# A helical minibinder on the loops of a Streptomyces HNH protein

A leucine, set between a glycine and a pair of prolines, marks this site on an HNH endonuclease signature motif containing protein from Streptomyces. The surrounding surface is made of loops, which offer both hydrophobic side chains and exposed backbone. All structures and effects described here come from computational prediction, and real binding may differ.

Target sequence: MPLLNRLLARTSKVGLPPADRPDLSLCWLWQGATDRNGYGVFHHRQPGTNFAHRLMYEALVGPIPQGLVIDHLCRVPACCNPDHLEPVTHAENVRRGRGVEVSRRLAAARTHCPNGHLYEDGSFRINERGPKKGRRRCLVCSRALNRKYRAAHQQDGDQ

Starting binder: MLKLLELYAESISNFSELLLSGKFKNNGIVVDQQELAIDRLPKFVTKKERKKLLKLFKKLRKKGKLSKKEIKKVIKITEKIIKKIEKEIKKRQ

Computed backbone of the complex, before any changes:
């Protein structure tokens, strides 16, 4: 079965673009396993990447130039829609995140974790030891990661 | 406005088909996206219709699956919402 058909079978057009990008089409959300950062993973026997978004881009658009990384324009790591993917240099990828993000991170750090979850009762703990003592730790991130880890291991290991 | 409304209708319809096919695996991101779509629909979709769908999606997130009866209920409500969206799109053309 061709790789493209196998990728498409595990992808569904059920994601929404972010509110500030109404010009984008629907996100194609990966339905298989994801890594801890939310990127889709597809294990296949051929050499190269196992990232679903890179495989989909190569299948539908063409080779990703060596050394380039994929920037998700929709900011959804599980999205495999090639119209939402742009090969960029690592430096450009960092630049896109750095200038505006520094201002937002300073403001949001008072009310939100680095991943955007609101700090409220029951959503964080104060670190009691180590170099991060006194800083808040987001429990929403921890719970979400644990759920995804368990789901991925059940899908991969369960029959 | 019309493009966004068309996207919401397409996304909601595609999710209903995914549930009916039996291929949906519990994926919090997908459920979150569908809840967002329902929450952002214009007022011609009633609060009662939204509440019924969101209650089913909450169960789907918690339990990982819906019964065949519950899936049929999602599809029925979704088809009604999509018809309202299509009517609204025709009004604005």
């Amino acid at each position: 079965m061709p790789l493209l058909n196998r990728l498409l079978a595990r992808t569904s057009k059920v994601g929404l673009p972010p509110a500030d990008r109404p010009d984008l089409s629907l996100c194609w959300l990966w339905q298989g396993a994801t890594d801890r950062n939310g990127y889709g993973v597809f294990h296949h026997r051929q050499p190269g990447t196992n990232f679903a978004h890179r495989l989909m881009y190569e299948a539908l658009v063409g080779p990703i130039p060596q050394g380039l990384v994929i920037d998700h324009l929709c900011r959804v790591p599980a999205c495999c829609n090639p119209d939402h993917l742009e090969p960029v240099t690592h430096a450009e990828n960092v630049r896109r995140g750095r200038g505006v993000e520094v201002s937002r991170r300073l403001a949001a750090a008072r009310t939100h974790c680095p991943n955007g979850h609101l700090y409220e009762d029951g959503s964080f703990r104060i670190n009691e030891r180590g170099p991060k003592k006194g800083r808040r730790r987001c429990l929403v991130c921890s719970r979400a990661l644990n759920r995804k880890y368990r789901a991925a291991h059940q899908q991969d290991g369960d029959q | 406005m019309l493009k966004l409304l068309e996207l919401y209708a397409e996304s909601i319809s595609n999710f209903s088909e995914l549930l009916l096919s039996g291929k949906f695996k519990n994926n919090g991101i997908v459920v979150d996206q569908q809840e967002l779509a329902i929450d952002r629909l214009p007022k011609f979709v009633t609060k009662k219709e939204r509440k019924k769908l969101l209650k089913l999606f909450k169960k789907l997130r918690k339990k990982g699956k819906l019964s065949k009866k519950e899936i049929k209920k999602v599809i029925k409500i979704t088809e009604k919402i999509i018809k309202k969206i299509e009517k609204e799109i025709k009004k604005r053309q």

The 93-residue binder meets the target's Leu16 and Leu26 with its first helix, and Val14, Gly15 and Leu29 with its second. Each design modifies the baseline, the best sequence so far, and every swap refers to the binder.

## V30I/D39K

Both swaps lie in the binder's second helix, where Val30 rests against the target's Val14 and Leu29 and Asp39 has no lasting contact. Predicted affinity rises, and this design becomes the baseline.

Ile30 keeps the same partners, the pose shifts, and the binder's Leu18 reaches the target's Gln31. An extra methylene may fill the hydrophobic patch better, although the charge reversal at Lys39, still out of contact, could also contribute.

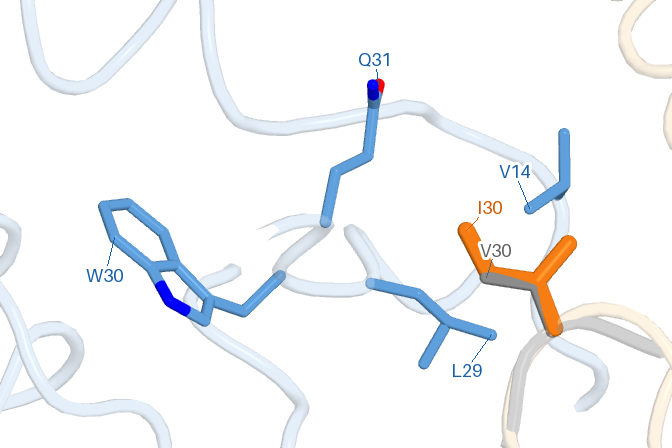
V30I beside the target's Val14, Leu29, Trp30 and Gln31, with the old side chain gray, the new one orange and target residues blue. These views use one predicted model apiece and draw its polar contacts as dashes; the text follows the consensus of the predictions, so the two can differ.

## Q33E/R40Y

The binder's Gln33, in the second helix, lies against the target's Gly15 and Leu29 and hydrogen-bonds to the Leu16 backbone. Arg40, two turns along, has no steady partner. The pair is expected to hurt, so the baseline stands.

Glu33 retains the hydrogen bond but loses the packing, and the binder's Gln34 lets go of the target's Val14 backbone. A carboxylate is probably costly to bury here, though Tyr40, which makes no contact, may share the blame.

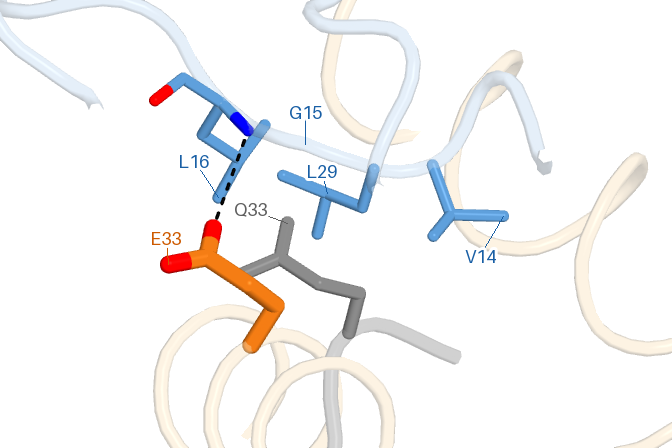
Q33E with the target's Val14, Gly15, Leu16 and Leu29.

## A37H/E88D

Ala37, in the binder's second helix, just grazes the target's Leu16, while Glu88 in the fourth helix is off the interface. The design is a much poorer predicted binder and is dropped.

His37 meets the target's Gly15 and Leu16 and bonds to the Leu16 backbone, but the binder's Gln33 loses Gly15. The ring may compete with that neighbor for space, while aspartate may weaken the fourth helix.

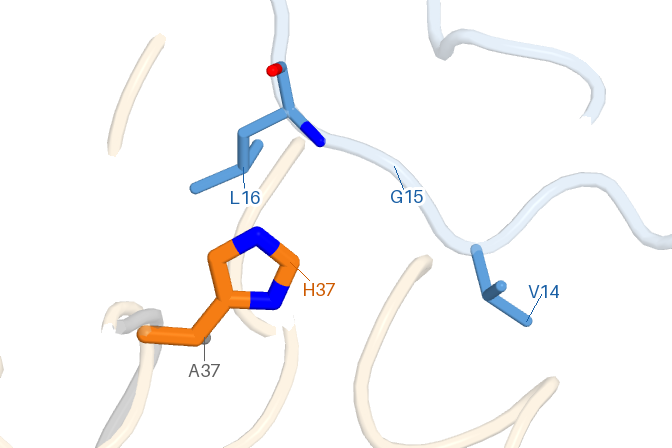
A37H with the target's Val14, Gly15 and Leu16.

## M1E/N14F/A37L/P42A

Asn14, in the binder's first helix, hydrogen-bonds to the target's Lys13 backbone, and Ala37 brushes the target's Leu16. The binder's Met1 and Pro42 have no stable contacts. Predicted affinity falls sharply, and the swaps are discarded.

Phe14 leans on the target's Lys13 and Leu26 but cannot supply the side-chain hydrogen bond. Leu37 presses on Leu16, and the binder's Gln33 again loses Gly15. Either the missing bond or the added bulk could be responsible.

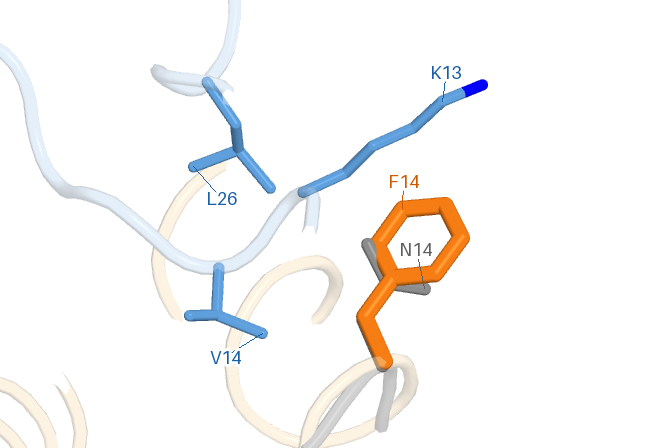
N14F with the target's Lys13, Val14 and Leu26.

## R40E

This swap reverses the charge of the binder's Arg40, which has no steady contact in the baseline. It is predicted to impair binding and is not kept.

Glu40 finds no partner either. Elsewhere the binder's Lys25 comes near the target's Arg10, a potentially repulsive pairing, but the local contacts do not explain the loss.

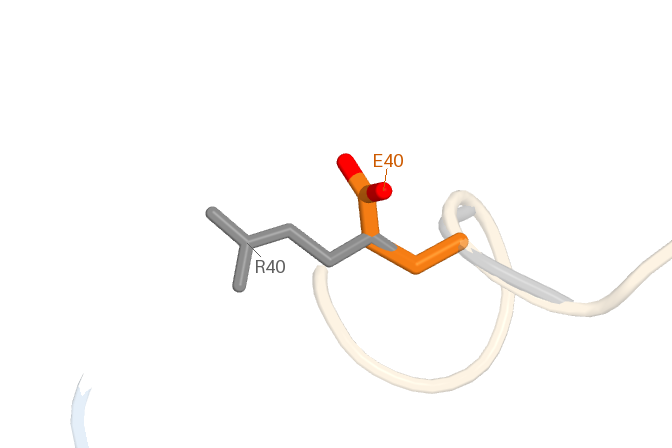
R40E, with no target residue close enough to be drawn.

## L7V/I30L/Q33F/E88Y

The binder's Leu7, in the first helix, touches the target's Pro17 and Leu26. Ile30 covers the target's Val14 and Leu29, Gln33 meets Gly15, Leu29 and the Leu16 backbone, and Glu88 is uninvolved. The combination is predicted to be harmful, leaving the baseline unchanged.

The pose shifts. Leu30 extends to the target's Ser12 and Gln31, while the shorter Val7 loses Pro17. Phe33 packs well but gives up the Leu16 hydrogen bond, and the binder's Asn27 loses its bond to the target's Trp30 backbone. The added hydrophobic contact apparently does not repay these losses.

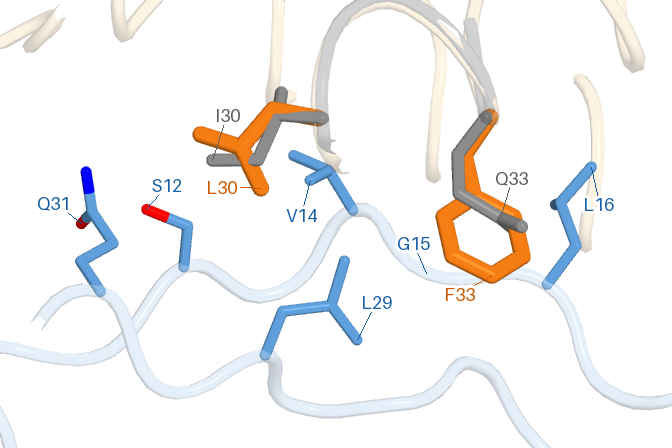
Q33F and I30L with the target's Ser12, Val14, Gly15, Leu16, Leu29 and Gln31.

## A37S

A hydroxyl is added to the binder's Ala37, at the edge of the target's Leu16. The result is a poorer predicted binder, which is set aside.

Ser37 still only skims Leu16. Although contacts appear elsewhere, the binder's Gln33 loses both Gly15 and its bond to the Leu16 backbone. Even a small polar group may unsettle this stretch of helix.

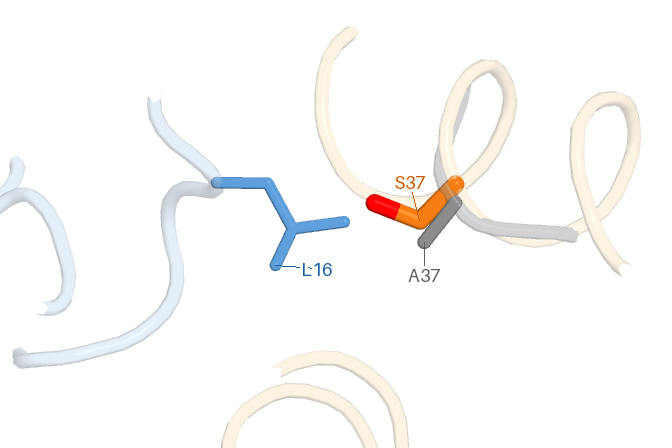
A37S beside the target's Leu16.

## A37I

The same lightly touching alanine now becomes a branched hydrophobic residue. Predicted affinity falls, and Ala37 stays.

Ile37 and the binder's Gln33 both gain packing against the target's Leu16, so the contacts do not account for the decline. Taken together, the variants suggest a position that welcomes neither bulk nor polarity.

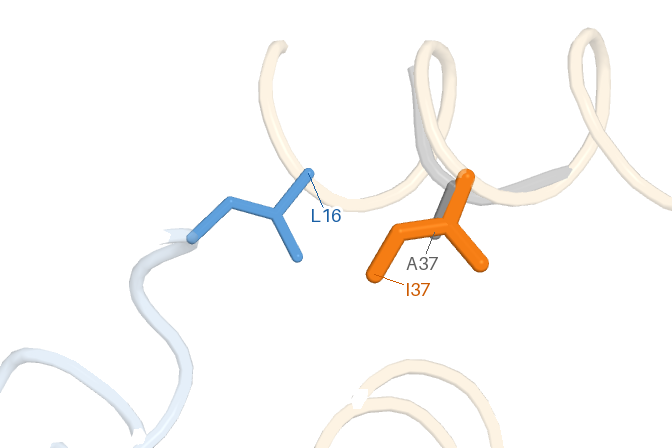
A37I beside the target's Leu16.

## M1L/L18T/I29L/E88F

The binder's Leu18, in the first helix, touches the target's Gln31, and Ile29, in the second, touches the target's Ala78. Met1 and Glu88 lack steady contacts. This set is expected to hurt and is not adopted.

Thr18 falls out of contact, and the new leucine at position 29 lies against the target's Leu29 instead of Ala78. The binder's Asn27 and Gln34 lose their bonds to the target's Trp30 and Val14 backbone, which plausibly explains the decline without implicating any one swap.

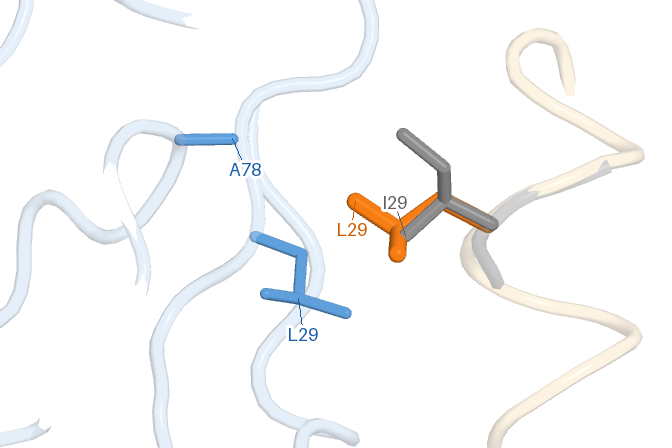
I29L with the target's Leu29 and Ala78.

## Q33H

Histidine replaces the binder's Gln33, which sits against the target's Gly15 and Leu29 and bonds to the Leu16 backbone. The swap is predicted to improve binding and enters the baseline.

His33 preserves all of those contacts and adds packing against the target's Leu16 and Val76. Imidazole offers both a flat face and a hydrogen-bonding nitrogen, so it seems to do two jobs of which glutamate and phenylalanine each manage only one.

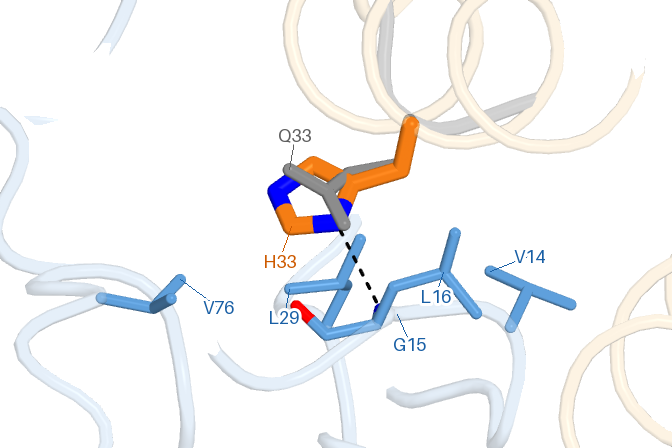
Q33H with the target's Val14, Gly15, Leu16, Leu29 and Val76.

## F15I/K25A

Phe15, in the binder's first helix, makes glancing contact with the target's Val14. Lys25, in the following loop, has no regular partner. Predicted affinity falls, so neither swap is retained.

Ile15 settles against Val14 and Ala25 grazes the target's Gln31, but the pose shifts. New hydrogen bonds form elsewhere as the binder's Asn27 and His33 lose theirs to the target's Trp30 and Leu16 backbone. The trade appears to be unfavorable.

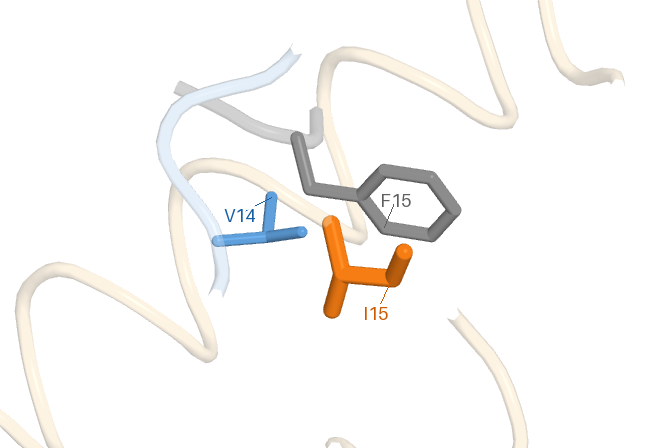
F15I beside the target's Val14.

## I75V

The binder's Ile75 lies in the fourth helix, clear of the target. Shortening it is predicted to be harmless but no real help, and the baseline keeps isoleucine.

Val75 is likewise out of contact. The binder's Leu18 slips off the target's Gln31, suggesting that this peripheral contact matters little.

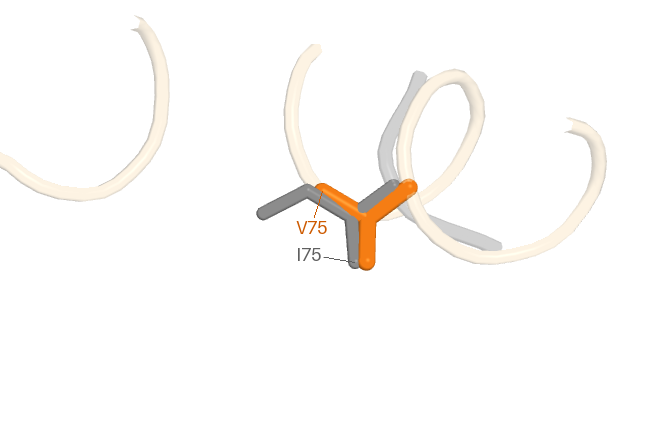
I75V, with no target residue near enough to show.

## L7Q/Y8T/S11N/P42S

In the binder's first helix, Leu7 touches the target's Ser25 and Leu26, Tyr8 touches Leu16, and Ser11 meets Leu26 and bonds to the Val14 backbone. Pro42, in the second helix, has no steady contact. The design is a better predicted binder and becomes the baseline.

Gln7 lies against the target's Pro17 and hydrogen-bonds to the backbone of Arg21 and Leu24. Asn11 bonds to the Gly15 backbone and touches Leu16 and Leu26, while Thr8 keeps Leu16. The binder's Lys25 also gains a backbone hydrogen bond with the target's Gln31. Amides probably suit the exposed peptide groups of these loops, though removing a proline from a helix may help too.

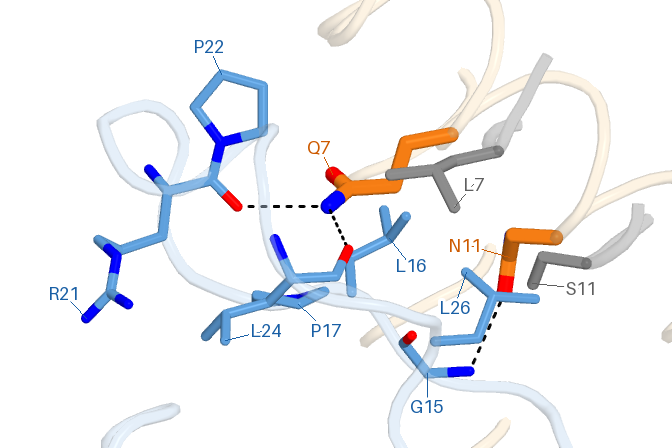
L7Q and S11N with the target's Gly15, Leu16, Pro17, Arg21, Leu24 and Leu26.

## K25P/I30V

The binder's Lys25 now rests on the target's Gln31 and shares a backbone hydrogen bond with it, while Ile30 covers the target's Val14, Leu29 and Gln31. These swaps are predicted to be very harmful and are rejected.

The binder takes a different pose, with Val30 on the target's Leu60 and Pro82 and Pro25 barely reaching Lys13. Proline restricts the loop and lacks a backbone NH, which may dislodge the binder when combined with a smaller side chain at position 30.

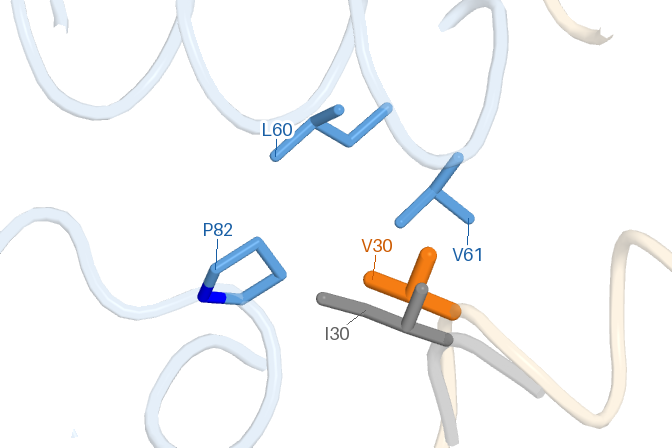
I30V with the target's Leu60, Val61 and Pro82.

## H33T

The binder's His33 spans the target's Gly15, Leu16, Leu29 and Val76 and bonds to the Leu16 backbone. With threonine in its place, predicted affinity falls steeply, so histidine remains.

Thr33 touches only Gly15 and Leu16. It is probably too short to make the hydrogen bond or reach the rest of the patch.

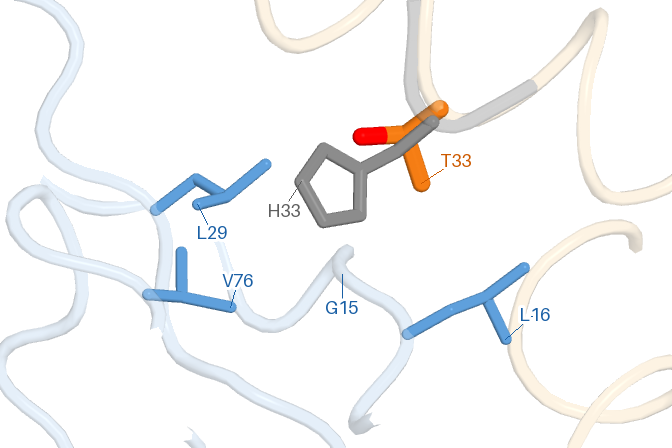
H33T with the target's Gly15, Leu16, Leu29 and Val76.

## E10P/Q34N

Glu10, in the binder's first helix, lies against the target's Leu26, and Gln34 by now only brushes the target's Val14. The pair is expected to hurt badly and goes no further.

Asn34 brushes Val14 as before, but Pro10 scarcely reaches Leu26. The binder's Gln7 loses the target's Pro17 and its bond to Arg21, and Lys3 loses Pro22. Proline likely distorts the helix that presents these side chains.

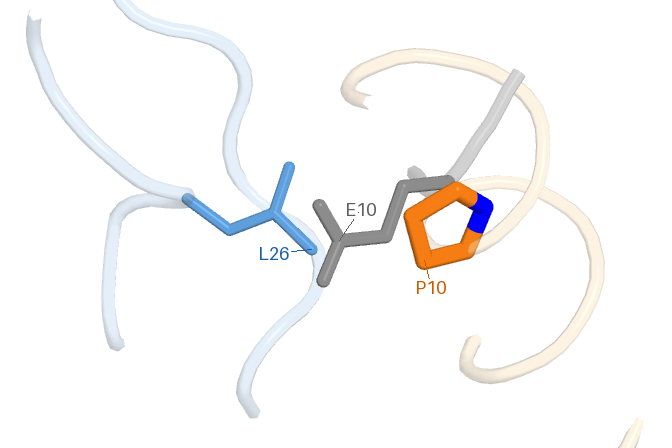
E10P beside the target's Leu26.

## Q7Y/F24L/N27T/R40Y

The binder's Gln7 touches the target's Pro17 and bonds to the Arg21 and Leu24 backbone. In the binder's loop, Phe24 grazes the target's Gln31 and Asn27 bonds to the Trp30 backbone. Arg40 now lies along the target's Leu16 and Ala19, bonding to the Pro17 backbone. The design is predicted to impair binding severely, and the baseline holds.

Tyr7 touches only the target's Ser25, Tyr40 only Leu16, and Thr27 nothing steadily, while Leu24 still grazes Gln31. The binder's Asn26 picks up the Trp30 bond, but the combined loss of polar anchors probably outweighs it.

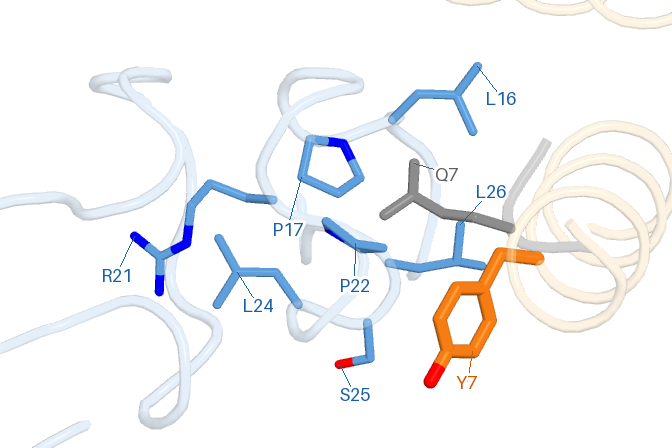
Q7Y with the target's Pro17, Arg21, Leu24, Ser25 and Leu26.

## The resulting design

The best design carries L7Q/Y8T/S11N/V30I/Q33H/D39K/P42S. It is a far better predicted binder than the start, with a confidently modelled interface.

Final binder: MLKLLEQTAENISNFSELLLSGKFKNNGIIVDHQELAIKRLSKFVTKKERKKLLKLFKKLRKKGKLSKKEIKKVIKITEKIIKKIEKEIKKRQ

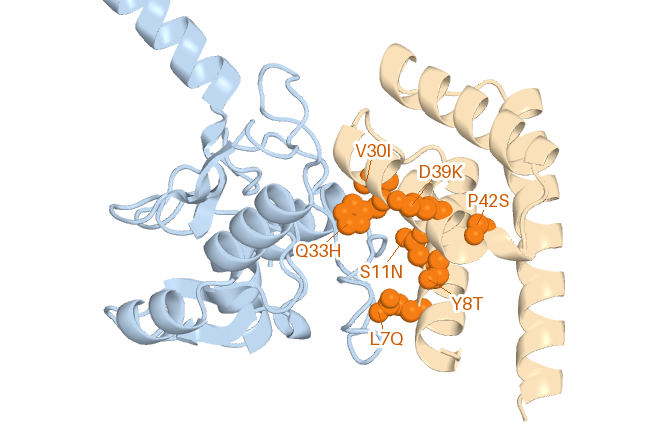
The final complex, with the target pale blue, the binder pale orange and side chains that differ from the start shown as orange spheres.

## What this target wants

The predictions favor polar side chains that reach the target's loop backbone. The binder's Gln7 serves Arg21 and Leu24, Asn11 serves Gly15, Asn14 serves Lys13, Asn27 serves Trp30, and Arg40 serves Pro17. Most of these are tested only in groups, so their individual worth is uncertain. The clearest case is the binder's position 33, where histidine joins a bond to the Leu16 backbone with broad packing.

Around these anchors, the predictions favor modest nonpolar contact: the binder's Ile29 and Ile30 over the target's Leu29 and Val14 patch, Thr8 and Leu36 against Leu16, and a small alanine at position 37. They disfavor other residues tried at 37, a short side chain at 33, and glutamate at 40. Designs that put proline into the first helix or the following loop, or trade backbone hydrogen bonds for hydrophobic bulk, are also expected to bind less well.